Designing a minibinder for an AMP-binding enzyme

Target, an AMP-binding enzyme: MIKTSDYRVGPFEVESALIEHPAVAEAAVVGSPDPVRWQLVKAFVVLKPGYSPSYELAKELVNHVSKSLSPYKVPRKIEFVNELPKTISGKIRRNELRKLEEDRYKKGEKSENEYTF

Starting binder: EFDALQEALLRFKDDPEMLDRIIYGYAYSYLRKGDEAEDPENRRYNYRQARAYADALVARLEARRQ

All structures and changes in binding described here come from computer prediction, and none has been measured in the lab.

1. The first mutant combines D3V and L9H in binder helix 1 and is predicted to bind far worse than the start. Asp3 hydrogen-bonds to target Thr116, and Leu9 rests against target Pro35. The substitutions strip polarity from one contact and add it to the other, and no reliable complex emerges. The start remains the parent sequence, the best design so far and the basis for the next mutant.

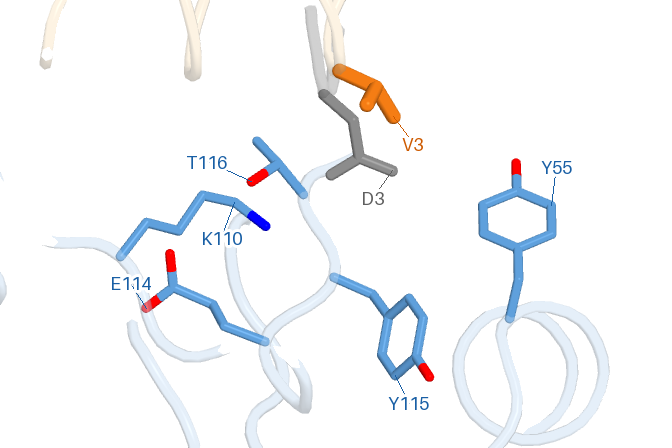
D3V overlaid on the parent's pose near target Glu114 and Thr116, with the old side chain gray, the new one orange and target residues blue. Throughout, dashed lines are the polar contacts of just the one model drawn; a bond that most other predictions lack is treated as absent in the text.

2. With Q6M in helix 1 and Y53H in helix 3, the modelled interface deteriorates sharply. The parent's Gln6 lies against target Lys77 and Thr116, while Tyr53 covers target Val36 and Arg37. Methionine lacks the polar amide and histidine offers a smaller ring, but the mutant's placement is too uncertain to tell which matters.

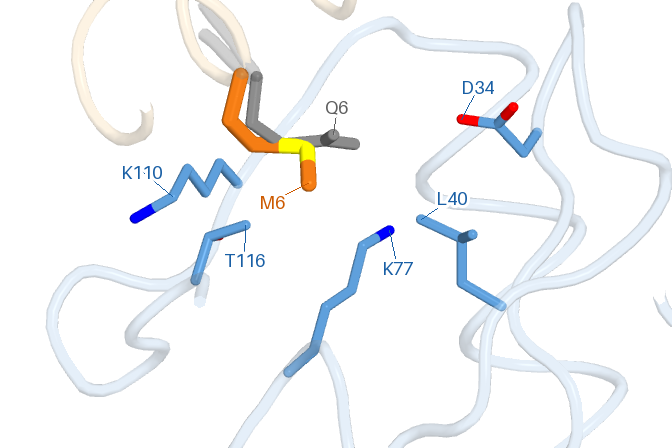
Q6M overlaid on the parent's pose beside target Lys77 and Thr116.

3. K13W, in the loop after helix 1, and L19W, in helix 2, together come out far behind in the prediction. Lys13 leans on target Tyr105 and hydrogen-bonds to its backbone, whereas Leu19 only grazes target Pro35. Two bulky rings may be hard to accommodate here, and the model finds no convincing fit.

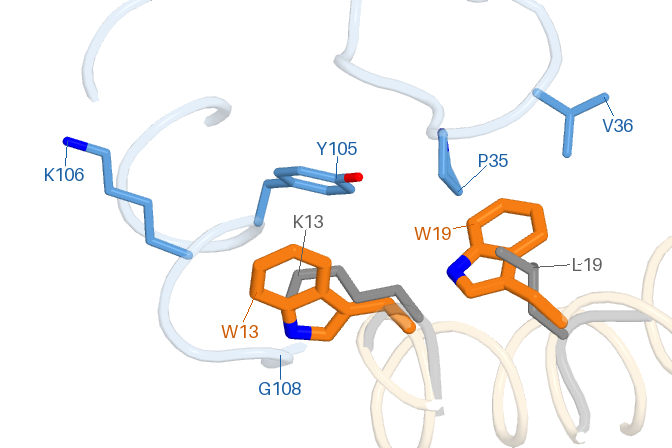
K13W and L19W overlaid on the parent's pose near target Pro35 and Tyr105.

4. Pairing D3F with Y30L, in helix 2, gives a much poorer predicted binder. Neither new side chain can make the hydrogen bonds that Asp3 forms with target Thr116 and Tyr30 with target Arg76. The pose becomes unreliable, and either substitution could be responsible.

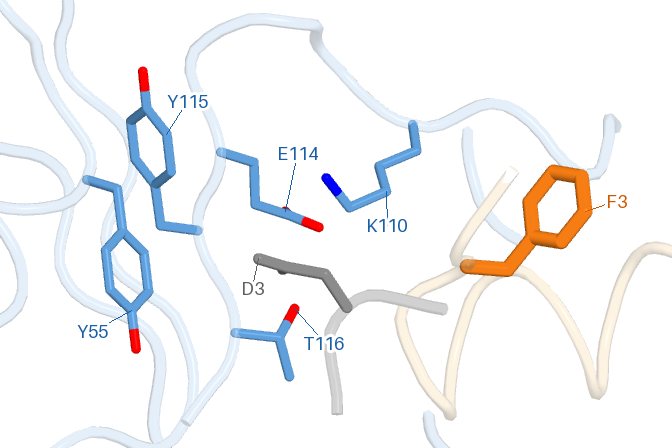
D3F overlaid on the parent's pose near target Tyr115 and Thr116.

5. D3S alone leaves the score about level. Serine only brushes target Thr116, giving up the aspartate's hydrogen bonds. Those bonds therefore seem dispensable, at least with a small polar replacement, so their loss alone is unlikely to explain mutants 1 and 4. The parent sequence keeps Asp3.

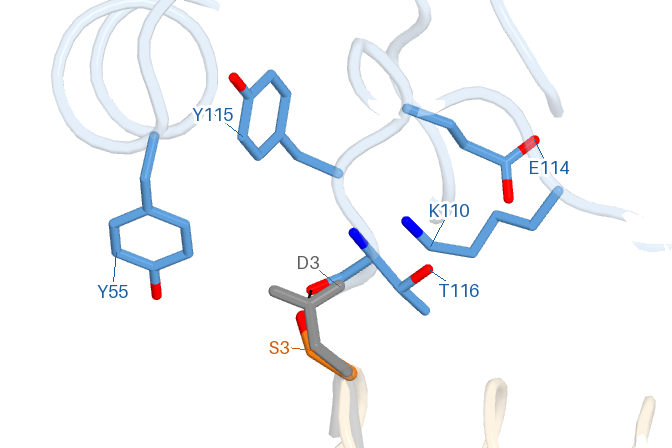
D3S with target Lys110, Glu114 and Thr116.

6. The mutant carrying Y26K in helix 2 and Y53F is far inferior by the score. Tyr26 has no persistent target contact, and phenylalanine keeps the ring that covers target Val36 and Arg37, yet the binder finds no dependable position. The parent's contacts do not explain so large a drop.

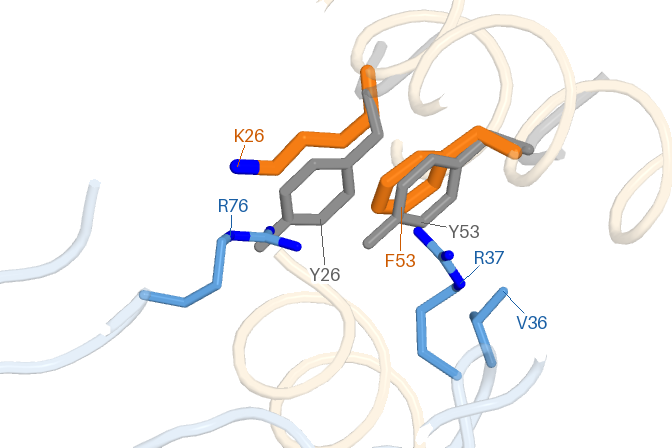
Y26K and Y53F overlaid on the parent's pose near target Val36, Arg37 and Arg76.

7. L10I in helix 1, with E41K in helix 3, is predicted to bind worse. Leu10 nestles among target Tyr105, Gly108 and Lys110, and Glu41 touches target Pro71. Isoleucine branches closer to the backbone and lysine reverses a charge. Either could disturb the fit, which the model leaves unresolved.

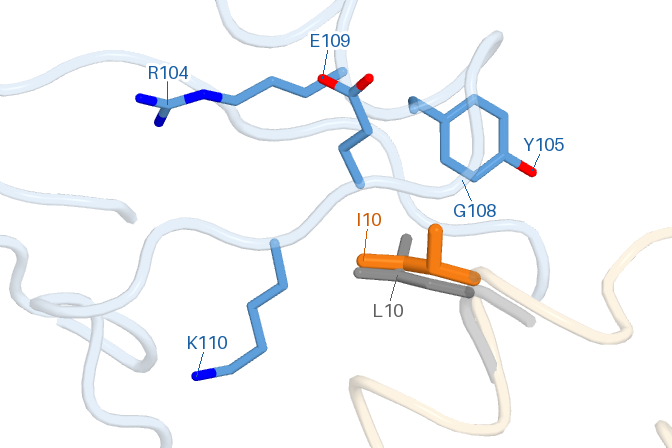
L10I with target Tyr105, Gly108 and Lys110.

8. Y30Q by itself makes the modelled interface deteriorate badly. Tyr30 hydrogen-bonds to target Arg76, and with glutamine there is no trustworthy pose. Since glutamine can also form hydrogen bonds, tyrosine's reach or rigid ring probably matters too. Losing this tyrosine could also account for mutant 4.

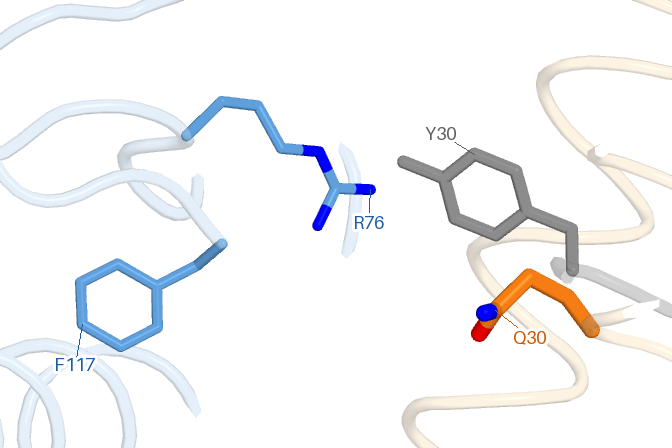
Y30Q with target Arg76 and Phe117.

9. Q6Y comes out ahead in the prediction and is carried into the parent sequence. Tyrosine retains the contacts with target Lys77 and Thr116, adds a hydrogen bond to Lys77 and reaches Lys110. A ring with a polar tip plausibly suits lysines, whose long hydrocarbon stems end in a charge. Nearby, the backbones of binder Phe2 and Asp3 gain hydrogen bonds to Thr116, and Leu9 now meets target Tyr105.

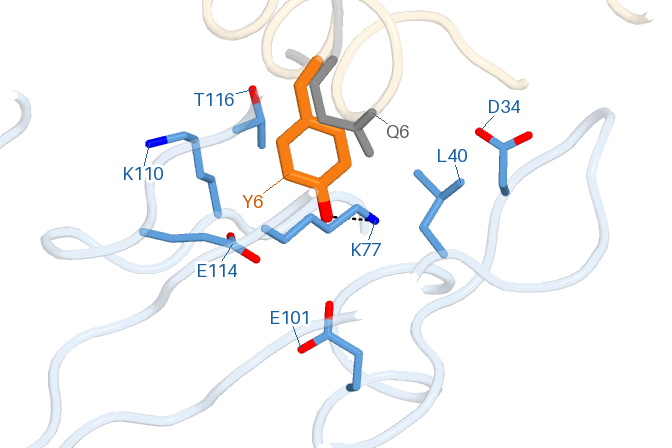
Q6Y with target Lys77, Lys110 and Thr116.

10. With E7A in helix 1, predicted binding is essentially unchanged. Glu7 lies against target Lys110, while alanine makes no lasting contact, suggesting that this interaction contributes little. The substitution is not kept.

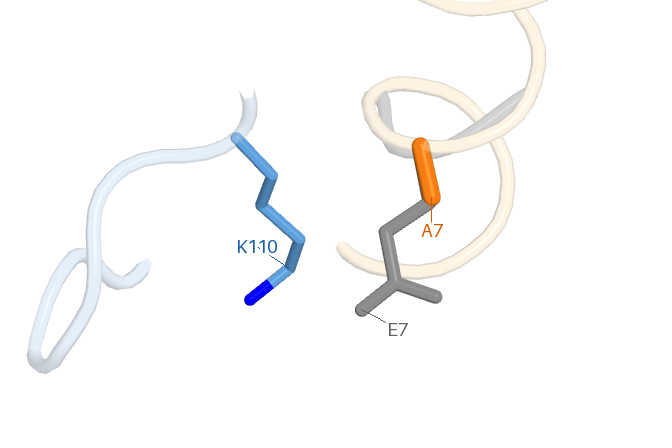
E7A with target Lys110.

11. Y6W together with L9A is a far poorer predicted binder. Tryptophan replaces the tyrosine bonded to target Lys77 with a larger ring lacking the hydroxyl. Alanine removes most of the side chain that spans target Pro35 and Tyr105. Either loss might explain why no clear binding mode appears.

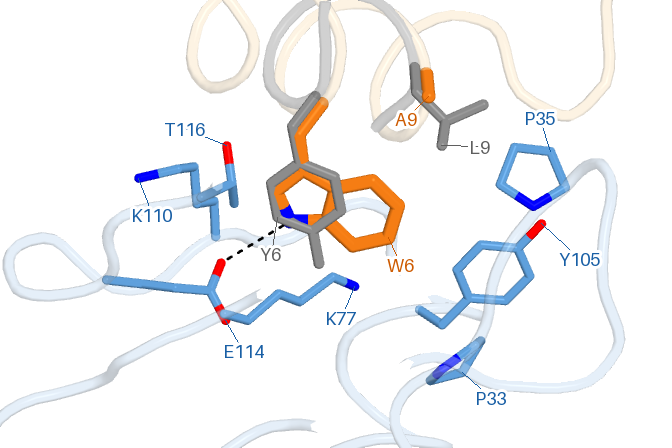
Y6W and L9A with target Pro35, Lys77, Tyr105 and Thr116.

12. Y53F, now on its own, is inferior by the score. In this parent, Tyr53 hydrogen-bonds to target Asp34 and Arg37. Phenylalanine still covers Val36 and Arg37 but loses both bonds, and those from binder Tyr45 to Arg37 and binder Arg48 to target Tyr7 also disappear. The hydroxyl seems to help seat helix 3 as a whole.

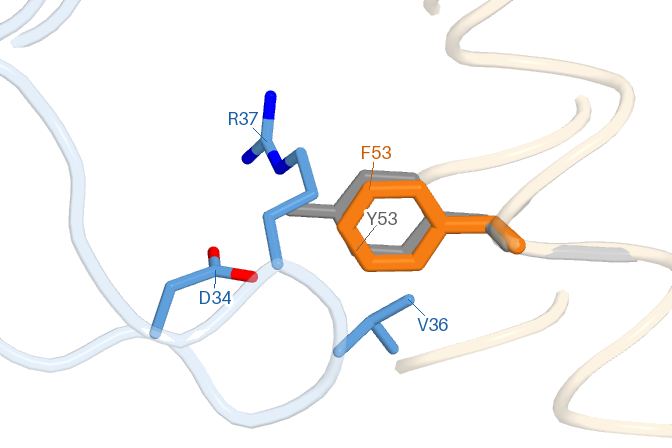
Y53F with target Asp34, Val36 and Arg37.

13. Combining D3E and L10I puts the mutant far behind in the prediction. The longer glutamate keeps only the hydrogen bond to the backbone of target Thr116. Isoleucine holds on to target Gly108 and Lys110 but loses Tyr105, and binder Tyr45 drops a bond to target Arg76. L10I also features in mutant 7, which casts suspicion on it without isolating its effect.

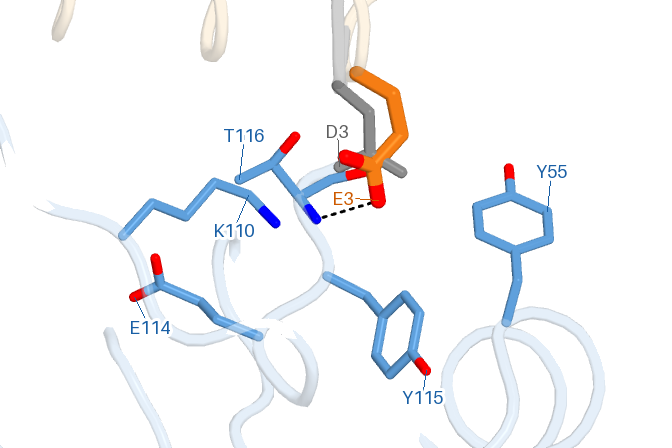
D3E with target Glu114, Tyr115 and Thr116.

14. The single substitution K13M is predicted to bind much worse. Lys13 now lies along target Tyr105 and Lys106 and hydrogen-bonds to both backbones. Methionine is similarly long and flexible, yet yields no credible complex, so the charged amino group is probably what counts. Mutant 3 lacks that group too.

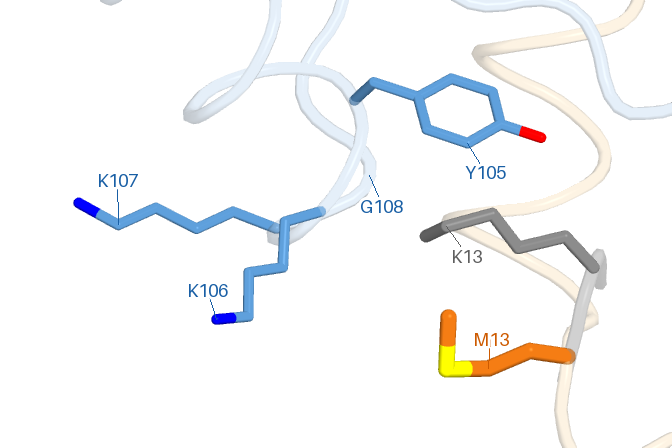
K13M overlaid on the parent's pose beside target Tyr105 and Lys106.

15. With Y6D and, in helix 3, N42W, the modelled interface improves greatly, and both substitutions enter the parent sequence. Binder Asp6 trades tyrosine's contacts for a salt bridge with target Arg76, although it sits near the like-charged target Glu114. Asn42 only skims target Pro71, whereas Trp42 lays a broad nonpolar ring against Pro71 and Val74. Binder Phe2 and Tyr30 also engage Arg76, and Tyr53 settles against target Asp34, while Phe2 and Asp3 lose some bonds to target Thr116 and Glu7 leaves target Lys110. Charge pairing and hydrophobic burial could each help, and their shares cannot be separated.

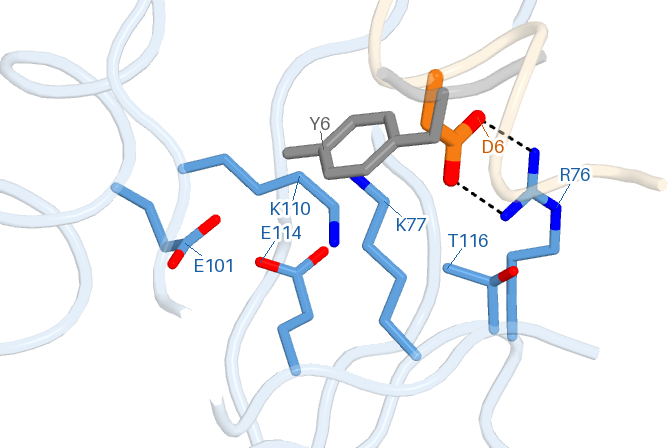
Y6D with target Arg76, Lys77 and Glu114.

16. D3Y with L10K is far inferior by the score. A large ring replaces the aspartate bonded to target Thr116, and a positive charge replaces the leucine beside target Tyr105, Gly108 and Lys110. Repulsion from Lys110 is plausible, though the pose is too doubtful to confirm it.

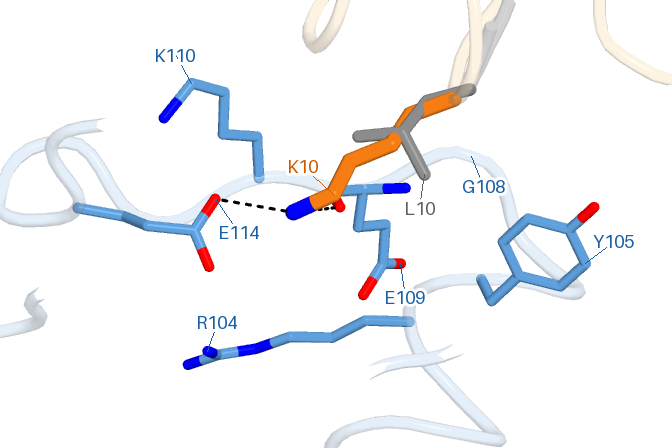
L10K with target Tyr105, Gly108 and Lys110.

17. R48E and A52K, a turn apart in helix 3, make a better predicted binder and the new parent sequence. Arg48 forms a salt bridge with the target's Asp6 and both touches and hydrogen-bonds to target Tyr7. Glu48 keeps only a hydrogen bond to Tyr7. Lys52, replacing an alanine that scarcely reaches target Val36, takes over the salt bridge and contacts target Ser5. The positive charge may be better placed at position 52, but neither substitution is tested alone. The binder's own Asp6 is also no longer close to target Glu114.

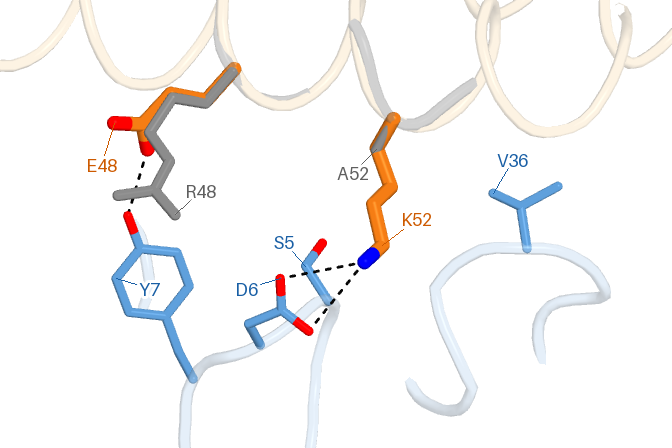
R48E and A52K with target Ser5, Asp6 and Tyr7.

18. Under D6M and L9A, the modelled interface deteriorates steeply. Methionine cannot form binder Asp6's salt bridge with target Arg76, and alanine is probably too short to span target Pro35 and Tyr105. With two helix 1 contacts altered at once, the model cannot place the binder reliably.

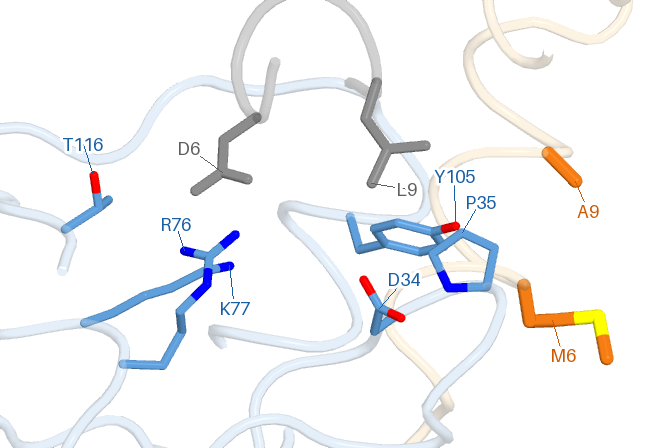
D6M and L9A overlaid on the parent's pose near target Pro35, Arg76 and Tyr105.

19. L10A, paired with I23K in helix 2, is predicted to bind far worse. Alanine shrinks the side chain tucked against target Tyr105, Gly108 and Lys110, while lysine brings a charge to where Ile23 meets target Val36. Both changes remove hydrophobic surface, a likely reason that no convincing pose remains.

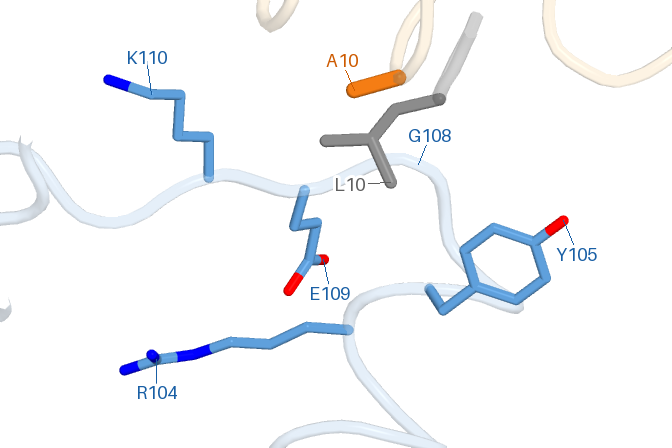
L10A with target Tyr105, Gly108 and Lys110.

The best design overall is mutant 17, which differs from the start by Q6D, N42W, R48E and A52K. It has a confidently modelled interface and is predicted to bind far better than the start.

Final binder: EFDALDEALLRFKDDPEMLDRIIYGYAYSYLRKGDEAEDPEWRRYNYEQARKYADALVARLEARRQ

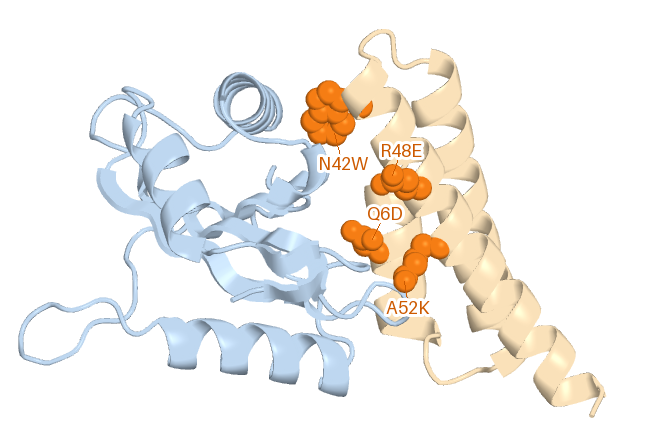
The final complex, with the target pale blue, the binder pale orange and side chains that differ from the start as orange spheres.

For this target, the predictions most clearly favor three polar anchors on the binder, each tested by a single substitution. Tyr30 reaches target Arg76 and Arg37, Tyr53 bonds to target Asp34 while covering Val36 and Arg37, and Lys13 bonds to the backbone of target Tyr105. Even the modest changes to glutamine, phenylalanine and methionine, respectively, weaken predicted binding.

With evidence only from paired substitutions, the predictions also favor an acid at binder position 6 facing target Arg76, a large aromatic at 42 over target Pro71 and Val74, and Glu48 with Lys52 facing target Tyr7 and Asp6. They likewise favor keeping hydrophobic Leu9, Leu10 and Ile23 against target Pro35, Tyr105 and Val36. Binder positions 3 and 7 look more forgiving, accepting serine and alanine in earlier parents. The changes to avoid are those that strip the anchors' polar groups or, less certainly, shrink or charge the hydrophobic contacts.